Target, a ricin-type beta-trefoil lectin domain protein from Actinomycetes: MKRKFFVTAGAVALTVGGLATTSAQPAAAADSYLLKNVATGKCMEGDTASKAIAVKMVTCNKNSAYQKWGISSGKIVLVFSGLAENCLGIPKSPSGDISRTVVTTSCTNTAYNFQMQTGVKSNYPIASTNPGCYVGHYSSGDTWPSCYVNSGSNTRWDWVSAP

Starting design, a 76-residue minibinder: MSKIDVAKVARKNGYEVLVVPKDKEGKKYTVLVYDENNDAYSFPPHSDFEDVVEDMKKYYGIEEEDFYDGEDYPLN

Backbone model:
């Protein structure tokens, strides 16, 4: 079985220039955050499943494991999912349309293109380069975030500490 | 376990299609389609279920009679 290092946004380092052959156990608890939409004040809630599941926009709750996200190997992961590795993703579009619902899915799914180039931020976009779009939430009545071509406060997120 | 309110479901030609409300009023639908590898695909939202069916027919050969009512779809 090929072995990917368990990497969290924490003290367990990504392998740097040399081979680090594993932790035999999950990394220490990674920093975890709510992803709160700047415009609507709602938070992303993911899930863990064998298939991609649409992310919900819900009332923020620091005590919900399903609202706790982190960064691992440049991906946005549900922290509690551990070895299962559920990541924020964007489905493919056979029609080529950019406006798509956002999902949690396996972090090995090639439909992901969300990349966090920096650490946690306030008022910061979550962007995809393929397709080129930003995760957003435009109405507090929408139960789902989507990926949008244009950016603004509706496509900006606060990473709110939620250990 | 979280659940998605699913308006319609179809399974045909190796695809599973979930038609879900995009808004709380149920006036718009979006679609998640899963292939045999559980890779996900989506389409633009529509305000008319007939337009959803047109997309599913065009891309997957899934007709209106292939859909059945969904209520609570488990998100195990």
């Amino acid at each position: 079985m090929k072995r990917k290092f368990f990497v969290t946004a924490g003290a367990v380092a990504l392998t740097v220039g040399g081979l680090a052959t594993t932790s035999a156990q999950p990394a220490a608890a990674a920093d975890s955050y709510l992803l709160k939409n700047v415009a609507t004040g709602k938070c992303m809630e993911g899930d863990t499943a064998s298939k991609a599941i649409a992310v919900k926009m819900v009332t923020c709750n620091k005590n919900s494991a399903y609202q706790k996200w982190g960064i691992s190997s440049g991906k946005i992961v549900l922290v509690f999912s551990g070895l299962a590795e559920n990541c924020l993703g964007i489905p493919k579009s056979p029609s080529g349309d950019i406006s798509r619902t956002v999902v949690t899915t396996s972090c090995t799914n090639t439909a992901y293109n969300f990349q966090m180039q920096t650490g946690v931020k306030s008022n910061y976009p979550i962007a995809s380069t393929n397709p080129g779009c930003y995760v957003g939430h435009y109405s507090s009545g929408d139960t789902w975030p989507s990926c949008y071509v244009n950016s603004g406060s509706n496509t900006r997120w606060d990473w709110v500490s939620a250990p | 376990m979280s659940k998605i309110d699913v308006a319609k479901v179809a399974r045909k030609n190796g695809y599973e299609v979930l038609v879900v409300p995009k808004d709380k009023e149920g006036k718009k639908y979006t679609v998640l389609v899963y292939d045999e590898n559980n890779d996900a695909y989506s389409f633009p939202p529509h305000s008319d279920f007939e337009d959803v069916v047109e997309d599913m027919k065009k891309y997957y050969g899934i007709e209106e009679e292939d859909f059945y009512d969904g209520e609570d779809y488990p998100l195990n």

The site consisted mostly of target loops. Binder E16, Y34, N38 and Y73 gathered around target K51, binder residues 40 to 44 ran along the target loop from P91 to D97, and binder I4, V20 and P21 met target W144. All structures and binding effects here were computed by a prediction model, and none was measured.

Each candidate was made from the baseline, meaning the best design up to that point.

## Candidate 1: L75F

L75, in a loop at the binder's C-terminus, rested against target I53. It seemed from the prediction that L75F was favorable to binding, and it entered the baseline. F75 had no consistent partner, but the binder shifted, bringing its L18 against target I53 and its L32 against target I53 and V103, while its K22 lost a hydrogen bond to target S146. The benefit may therefore have been indirect.

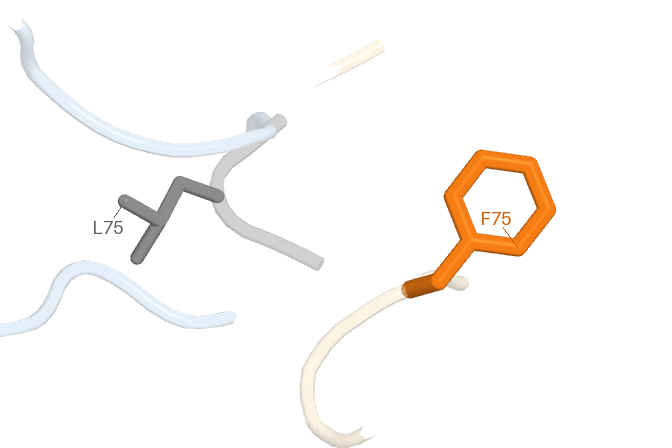
L75F, with the old binder overlaid on the new pose, the old side chain gray and the new one orange; target residues, blue in close-ups, are too distant to appear here. Each close-up shows one of several predicted models, with close polar atoms joined by dashes; some don't hold up in repeat predictions, and the text doesn't count them.

## Candidate 2: A40L and P74F

A40, on binder strand 4, touched target P91 and made backbone hydrogen bonds to K92 and T105, while loop residue P74 had no regular partner. All told, the A40L and P74F variant was predicted to bind much more weakly and was dropped. No reliable complex emerged. Leucine may have crowded the closely paired backbones, though P74F could also have been responsible.

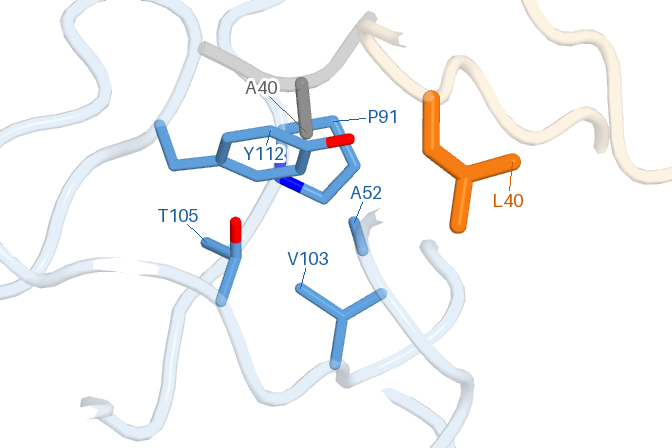
A40L with target A52, P91, V103, T105 and Y112.

## Candidate 3: N38Y and P44D

N38, on strand 4, hydrogen-bonded to target N86, T105 and S106, and loop residue P44 lay against target D97. Where N38Y and P44D were made, predicted affinity slipped, so the baseline stood. Y38 kept the backbone bonds and added a hydrogen bond to target T104, but the binder moved and its Y34 lost a bond to target A52. D44 put a negative charge beside target D97, a plausible penalty that this pair did not isolate.

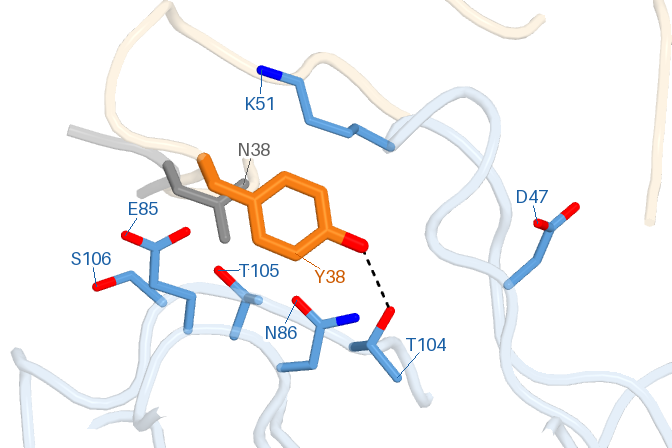
N38Y with nearby target residues, including E85, N86, T104, T105 and S106.

## Candidate 4: K3D, P21W and Y41I

The backbones of loop residues K3 and P21 bonded to target K56 and W144, respectively, and Y41 on strand 4 leaned on target K92 and P94. Following K3D, P21W and Y41I, the binder was expected to bind far less tightly, and the set was discarded. The model could not place it with confidence, leaving the effects of the charge reversal, the lost proline and the lost tyrosine ring unresolved.

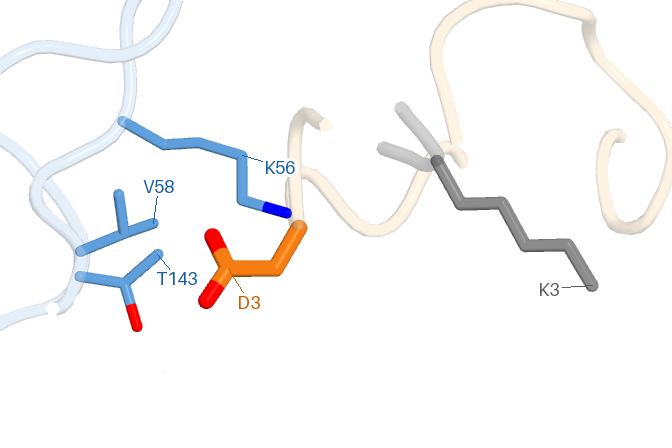
K3D, overlaid on the earlier pose, with target K56, V58 and T143.

## Candidate 5: V20L, T30P and D39E

In the binder's loops, V20 touched target W144 and T30 grazed target T101. On strand 4, D39 formed a salt bridge with target K92 and a hydrogen bond to N109. Compared with the baseline, V20L, T30P and D39E produced much tighter predicted binding, and all three were carried forward.

L20 and P30 both met target W144, while E39 kept only the bond to target N109. In the shifted pose, binder D23 reached the backbone of target T143, despite approaching the like-charged D142. Surrounding the tryptophan's broad ring with nonpolar side chains probably helped, but no single substitution can take the credit.

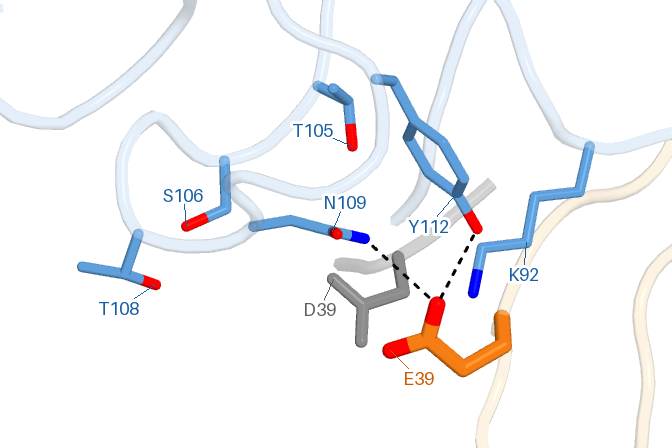
D39E with nearby target residues, including K92, N109 and Y112.

## Candidate 6: Y34H

Y34, on strand 3, lay along target K51 and hydrogen-bonded to the backbone of A52. It seemed that Y34H was highly unfavorable to modelled binding, so tyrosine stayed. There was no dependable pose to inspect. Histidine is shorter and more polar, and likely could neither reach that backbone nor cover the lysine's aliphatic stem as well.

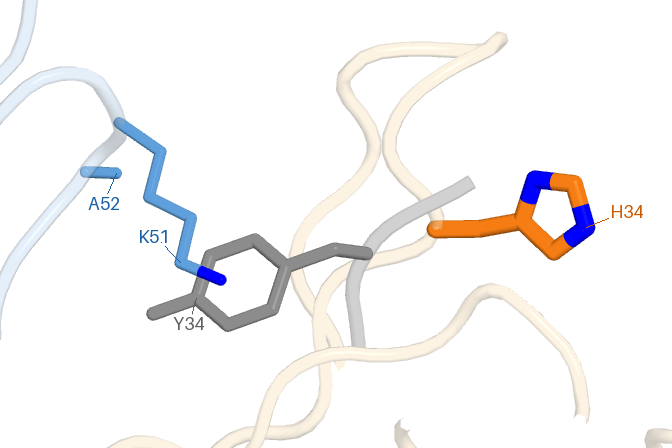
Y34H, overlaid on the earlier pose, with target K51 and A52.

## Candidate 7: P30T, N38D and S42Y

Binder P30 touched target W144, and binder N38 now touched target K51. Loop residue S42 sat against target P91, with backbone bonds to K92 and S93. All told, the P30T, N38D and S42Y variant was computed to bind far more weakly and was set aside. Its placement was uncertain. Tyrosine may have been too bulky for the serine's niche, although either other change could have contributed.

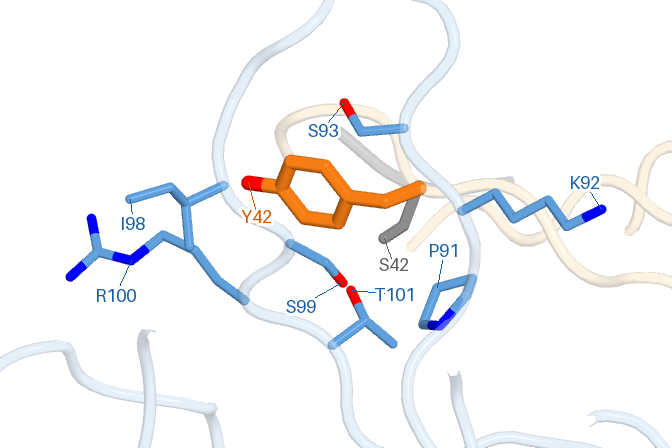
S42Y with nearby target residues, including P91, K92, S93 and T101.

## Candidate 8: E39W and Y59V

Binder E39 hydrogen-bonded to target N109, and Y59 on helix 1 covered target P94 and S95. Where E39W and Y59V were made, predicted affinity fell sharply, and neither was kept. W39 lay against target N109 and A111 without the hydrogen bond, V59 made no lasting contact, and binder V31 lost its backbone bond to target T101. Aromatic rings sit well on proline, so removing Y59 plausibly explains part of the loss.

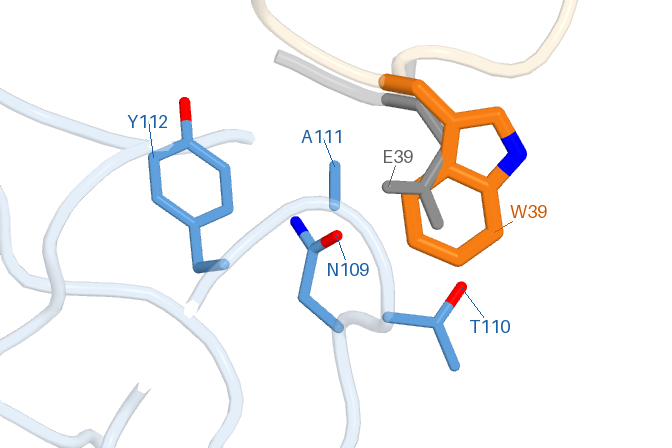
E39W with target N109, T110, A111 and Y112.

## Candidate 9: A40V, S42Y and Y59D

Binder A40 and S42 both touched target P91, with S42 also bonding to target K92 and S93, while binder Y59 met target P94 and S95. Following A40V, S42Y and Y59D, the binder was expected to bind much less tightly, leaving the baseline unchanged. No trustworthy complex was obtained. All three faced one target loop, where added bulk and a lost ring could each have spoiled the fit.

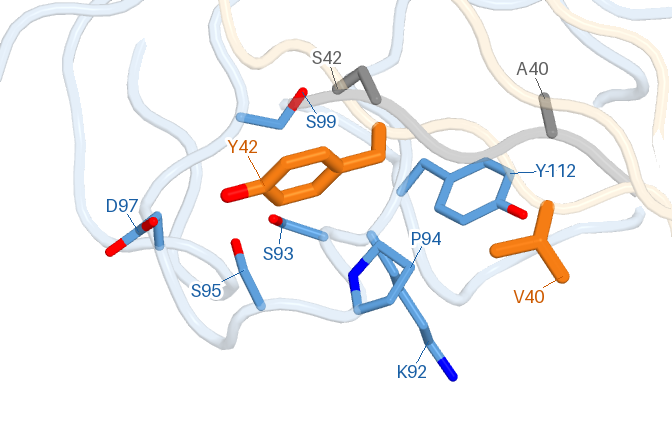
S42Y and A40V, overlaid on the earlier pose, with target residues including K92, S93, P94 and Y112.

## Candidate 10: D23K

Loop residue D23 touched target D142 and W144 and hydrogen-bonded to the backbone of T143 and W144. Compared with the baseline, D23K produced far looser predicted binding and was rejected. The model found no convincing pose. Although lysine would have removed the repulsion with target D142, its side chain cannot accept hydrogen bonds, which suggests that those bonds mattered more than the charge.

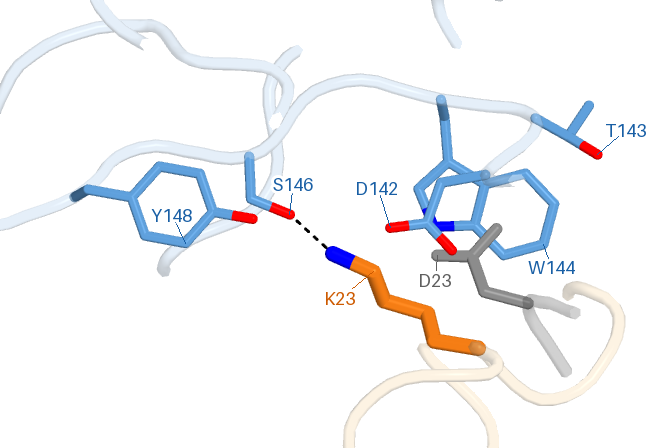
D23K with target D142, T143, W144, S146 and Y148.

## Candidate 11: F43Y and Y60F

Loop residue F43 pressed against target P94, which Y60 on helix 1 only brushed. It seemed that F43Y and Y60F together were strongly unfavorable to predicted binding, and both were dropped. Y43 still met target P94, while F60 had no stable partner. The binder shifted, and its I4 and P21 lost their interactions with target W144. The local contacts do not explain so large an effect.

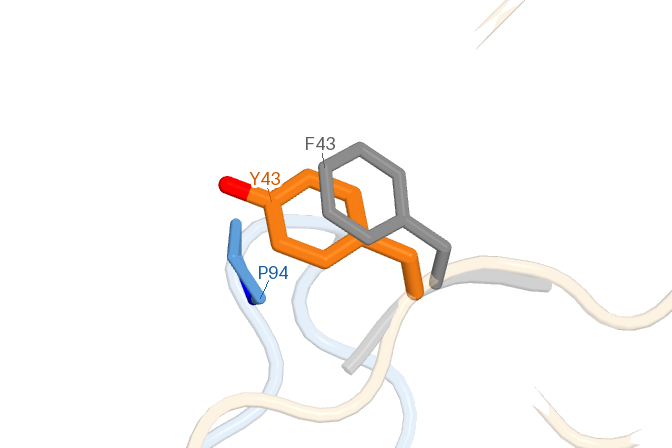
F43Y with target P94, the old binder overlaid on the new pose.

## Candidate 12: D23L and Y59E

Binder D23 bonded to the backbone of target T143 and W144, and binder Y59 rested on target P94 and S95. All told, the D23L and Y59E variant was predicted to bind much more weakly and went no further. L23 still touched target D142 and W144 but made no hydrogen bonds, and E59 lost hold of the target. Both changes removed interactions, so either may have been costly.

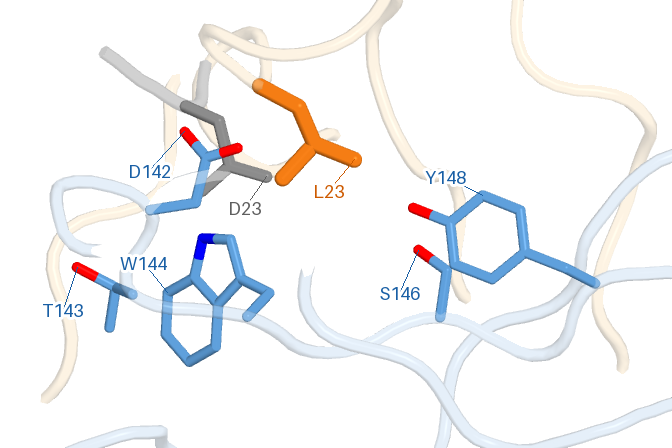
D23L with target D142, T143, W144, S146 and Y148.

## Candidate 13: L32T

L32, on strand 3, nestled against target T101 and V103. Where L32T was made, computed affinity dropped steeply, so leucine was retained. T32 only skimmed target T101, and the neighboring binder V31 lost its backbone bond to that residue. Threonine was probably too short and polar to fill this largely nonpolar patch.

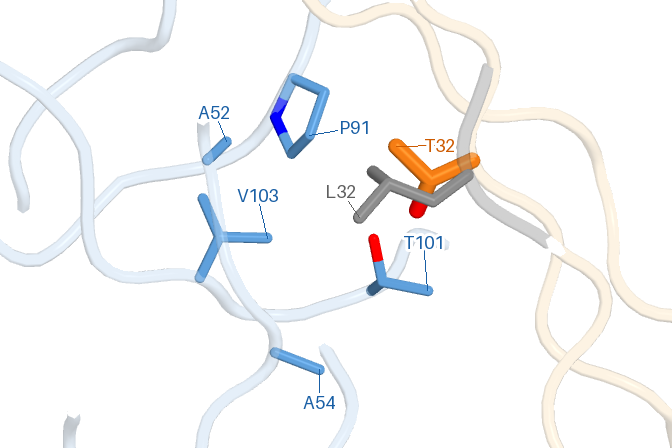
L32T with target A52, A54, P91, T101 and V103.

## Candidate 14: E16S and D23E

E16, on strand 2, formed a salt bridge with target K51, while binder D23 held the backbone of target T143 and W144. Following E16S and D23E, the binder was expected to bind far less tightly, and the baseline stood. S16 lost the salt bridge. E23 kept the hydrogen bonds, but binder P21 and E25 lost backbone bonds to target W144 and D142, respectively. The cause may have been the missing charge pair, a loop displaced by the longer acid, or both.

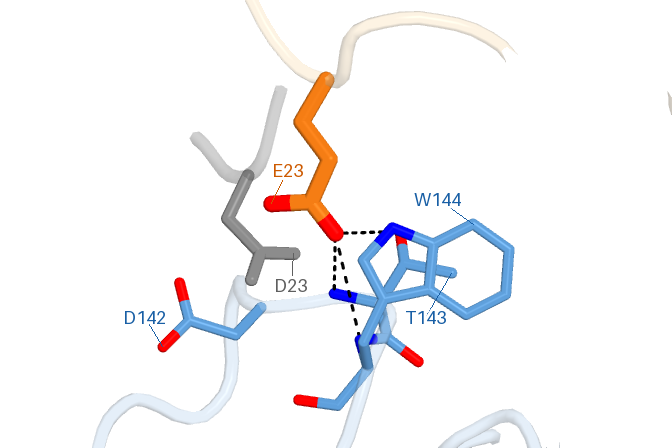
D23E with target D142, T143 and W144.

## Candidate 15: S2K and Y41R

S2, in the N-terminal loop, made a backbone bond to target D47, and binder Y41 touched target K92 and P94. Compared with the baseline, S2K and Y41R produced tighter predicted binding, and the pair was carried forward. K2 had no persistent contact, and R41 kept only target P94. Binder K3, however, gained a salt bridge with target D47 and a hydrogen bond to the backbone of T48. That neighbor may account for the gain, though the two substitutions were not separated.

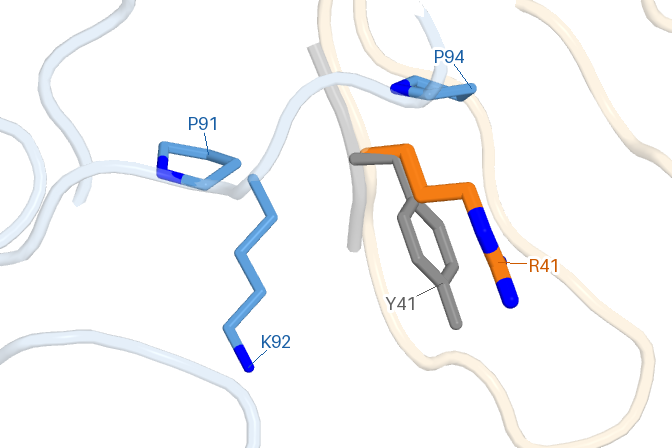
Y41R with target P91, K92 and P94.

## Candidate 16: E25K, R41Y and Y60F

Loop residue E25 hydrogen-bonded to target S139, touched G141 and made a backbone bond to D142. Binder R41 lay on target P94, with binder Y60 just in reach of it. It seemed that E25K, R41Y and Y60F were very unfavorable to modelled binding, and none was kept. Y41 regained target K92, but K25 and F60 had no sustained contacts, and in the shifted pose binder K3 lost target D47 and T48. Losing the interactions of both E25 and K3 likely contributed.

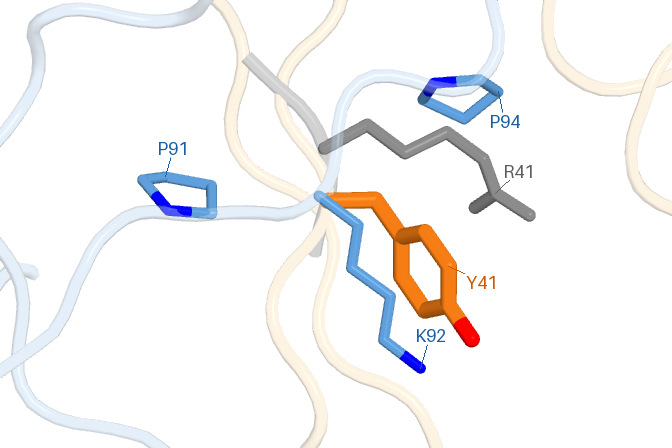
R41Y with target P91, K92 and P94.

## What this target wants

The best design was candidate 15, which carried S2K, V20L, T30P, D39E, Y41R and L75F. It had a confidently modelled interface and was predicted to bind far better than the start.

Its sequence: MKKIDVAKVARKNGYEVLVLPKDKEGKKYPVLVYDENNEARSFPPHSDFEDVVEDMKKYYGIEEEDFYDGEDYPFN

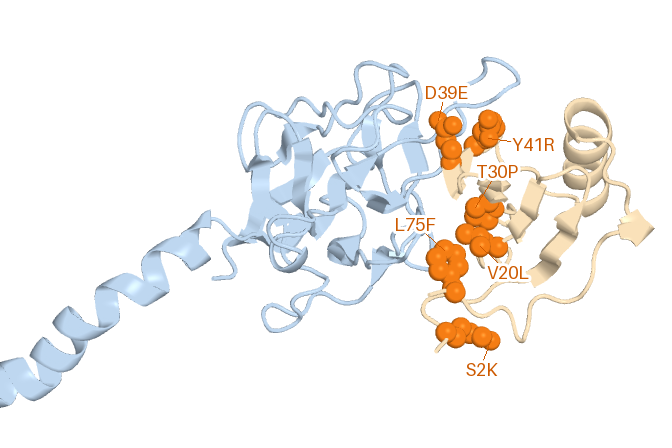
The final complex, with the target pale blue, the binder pale orange and the side chains that differ from the start as orange spheres.

The clearest preferences came from single substitutions. The predictions favored aspartate at binder position 23 to bond with the backbone of target T143 and W144, leucine at 32 to cover target T101 and V103, and tyrosine at 34 to span target K51 and A52. They also favored phenylalanine at 75, which in the final complex touched target A49, K51 and I53.

Grouped substitutions gave less certain support to nonpolar L20 and P30 around target W144, acidic E16 opposite target K51, E25 beside target S139, and K3 near target D47. Along the target's P91 to S95 loop, the better-ranked binders kept small residues at 40 and 42 and aromatic rings at 43 and 59, and the best had arginine at 41.

The predictions argued against lysine at binder position 23 and against shorter, more polar residues at 32 or 34. More tentatively, they disfavored bulk at 40 or 42, an acid at 44 facing target D97, and replacing binder Y59 or Y60.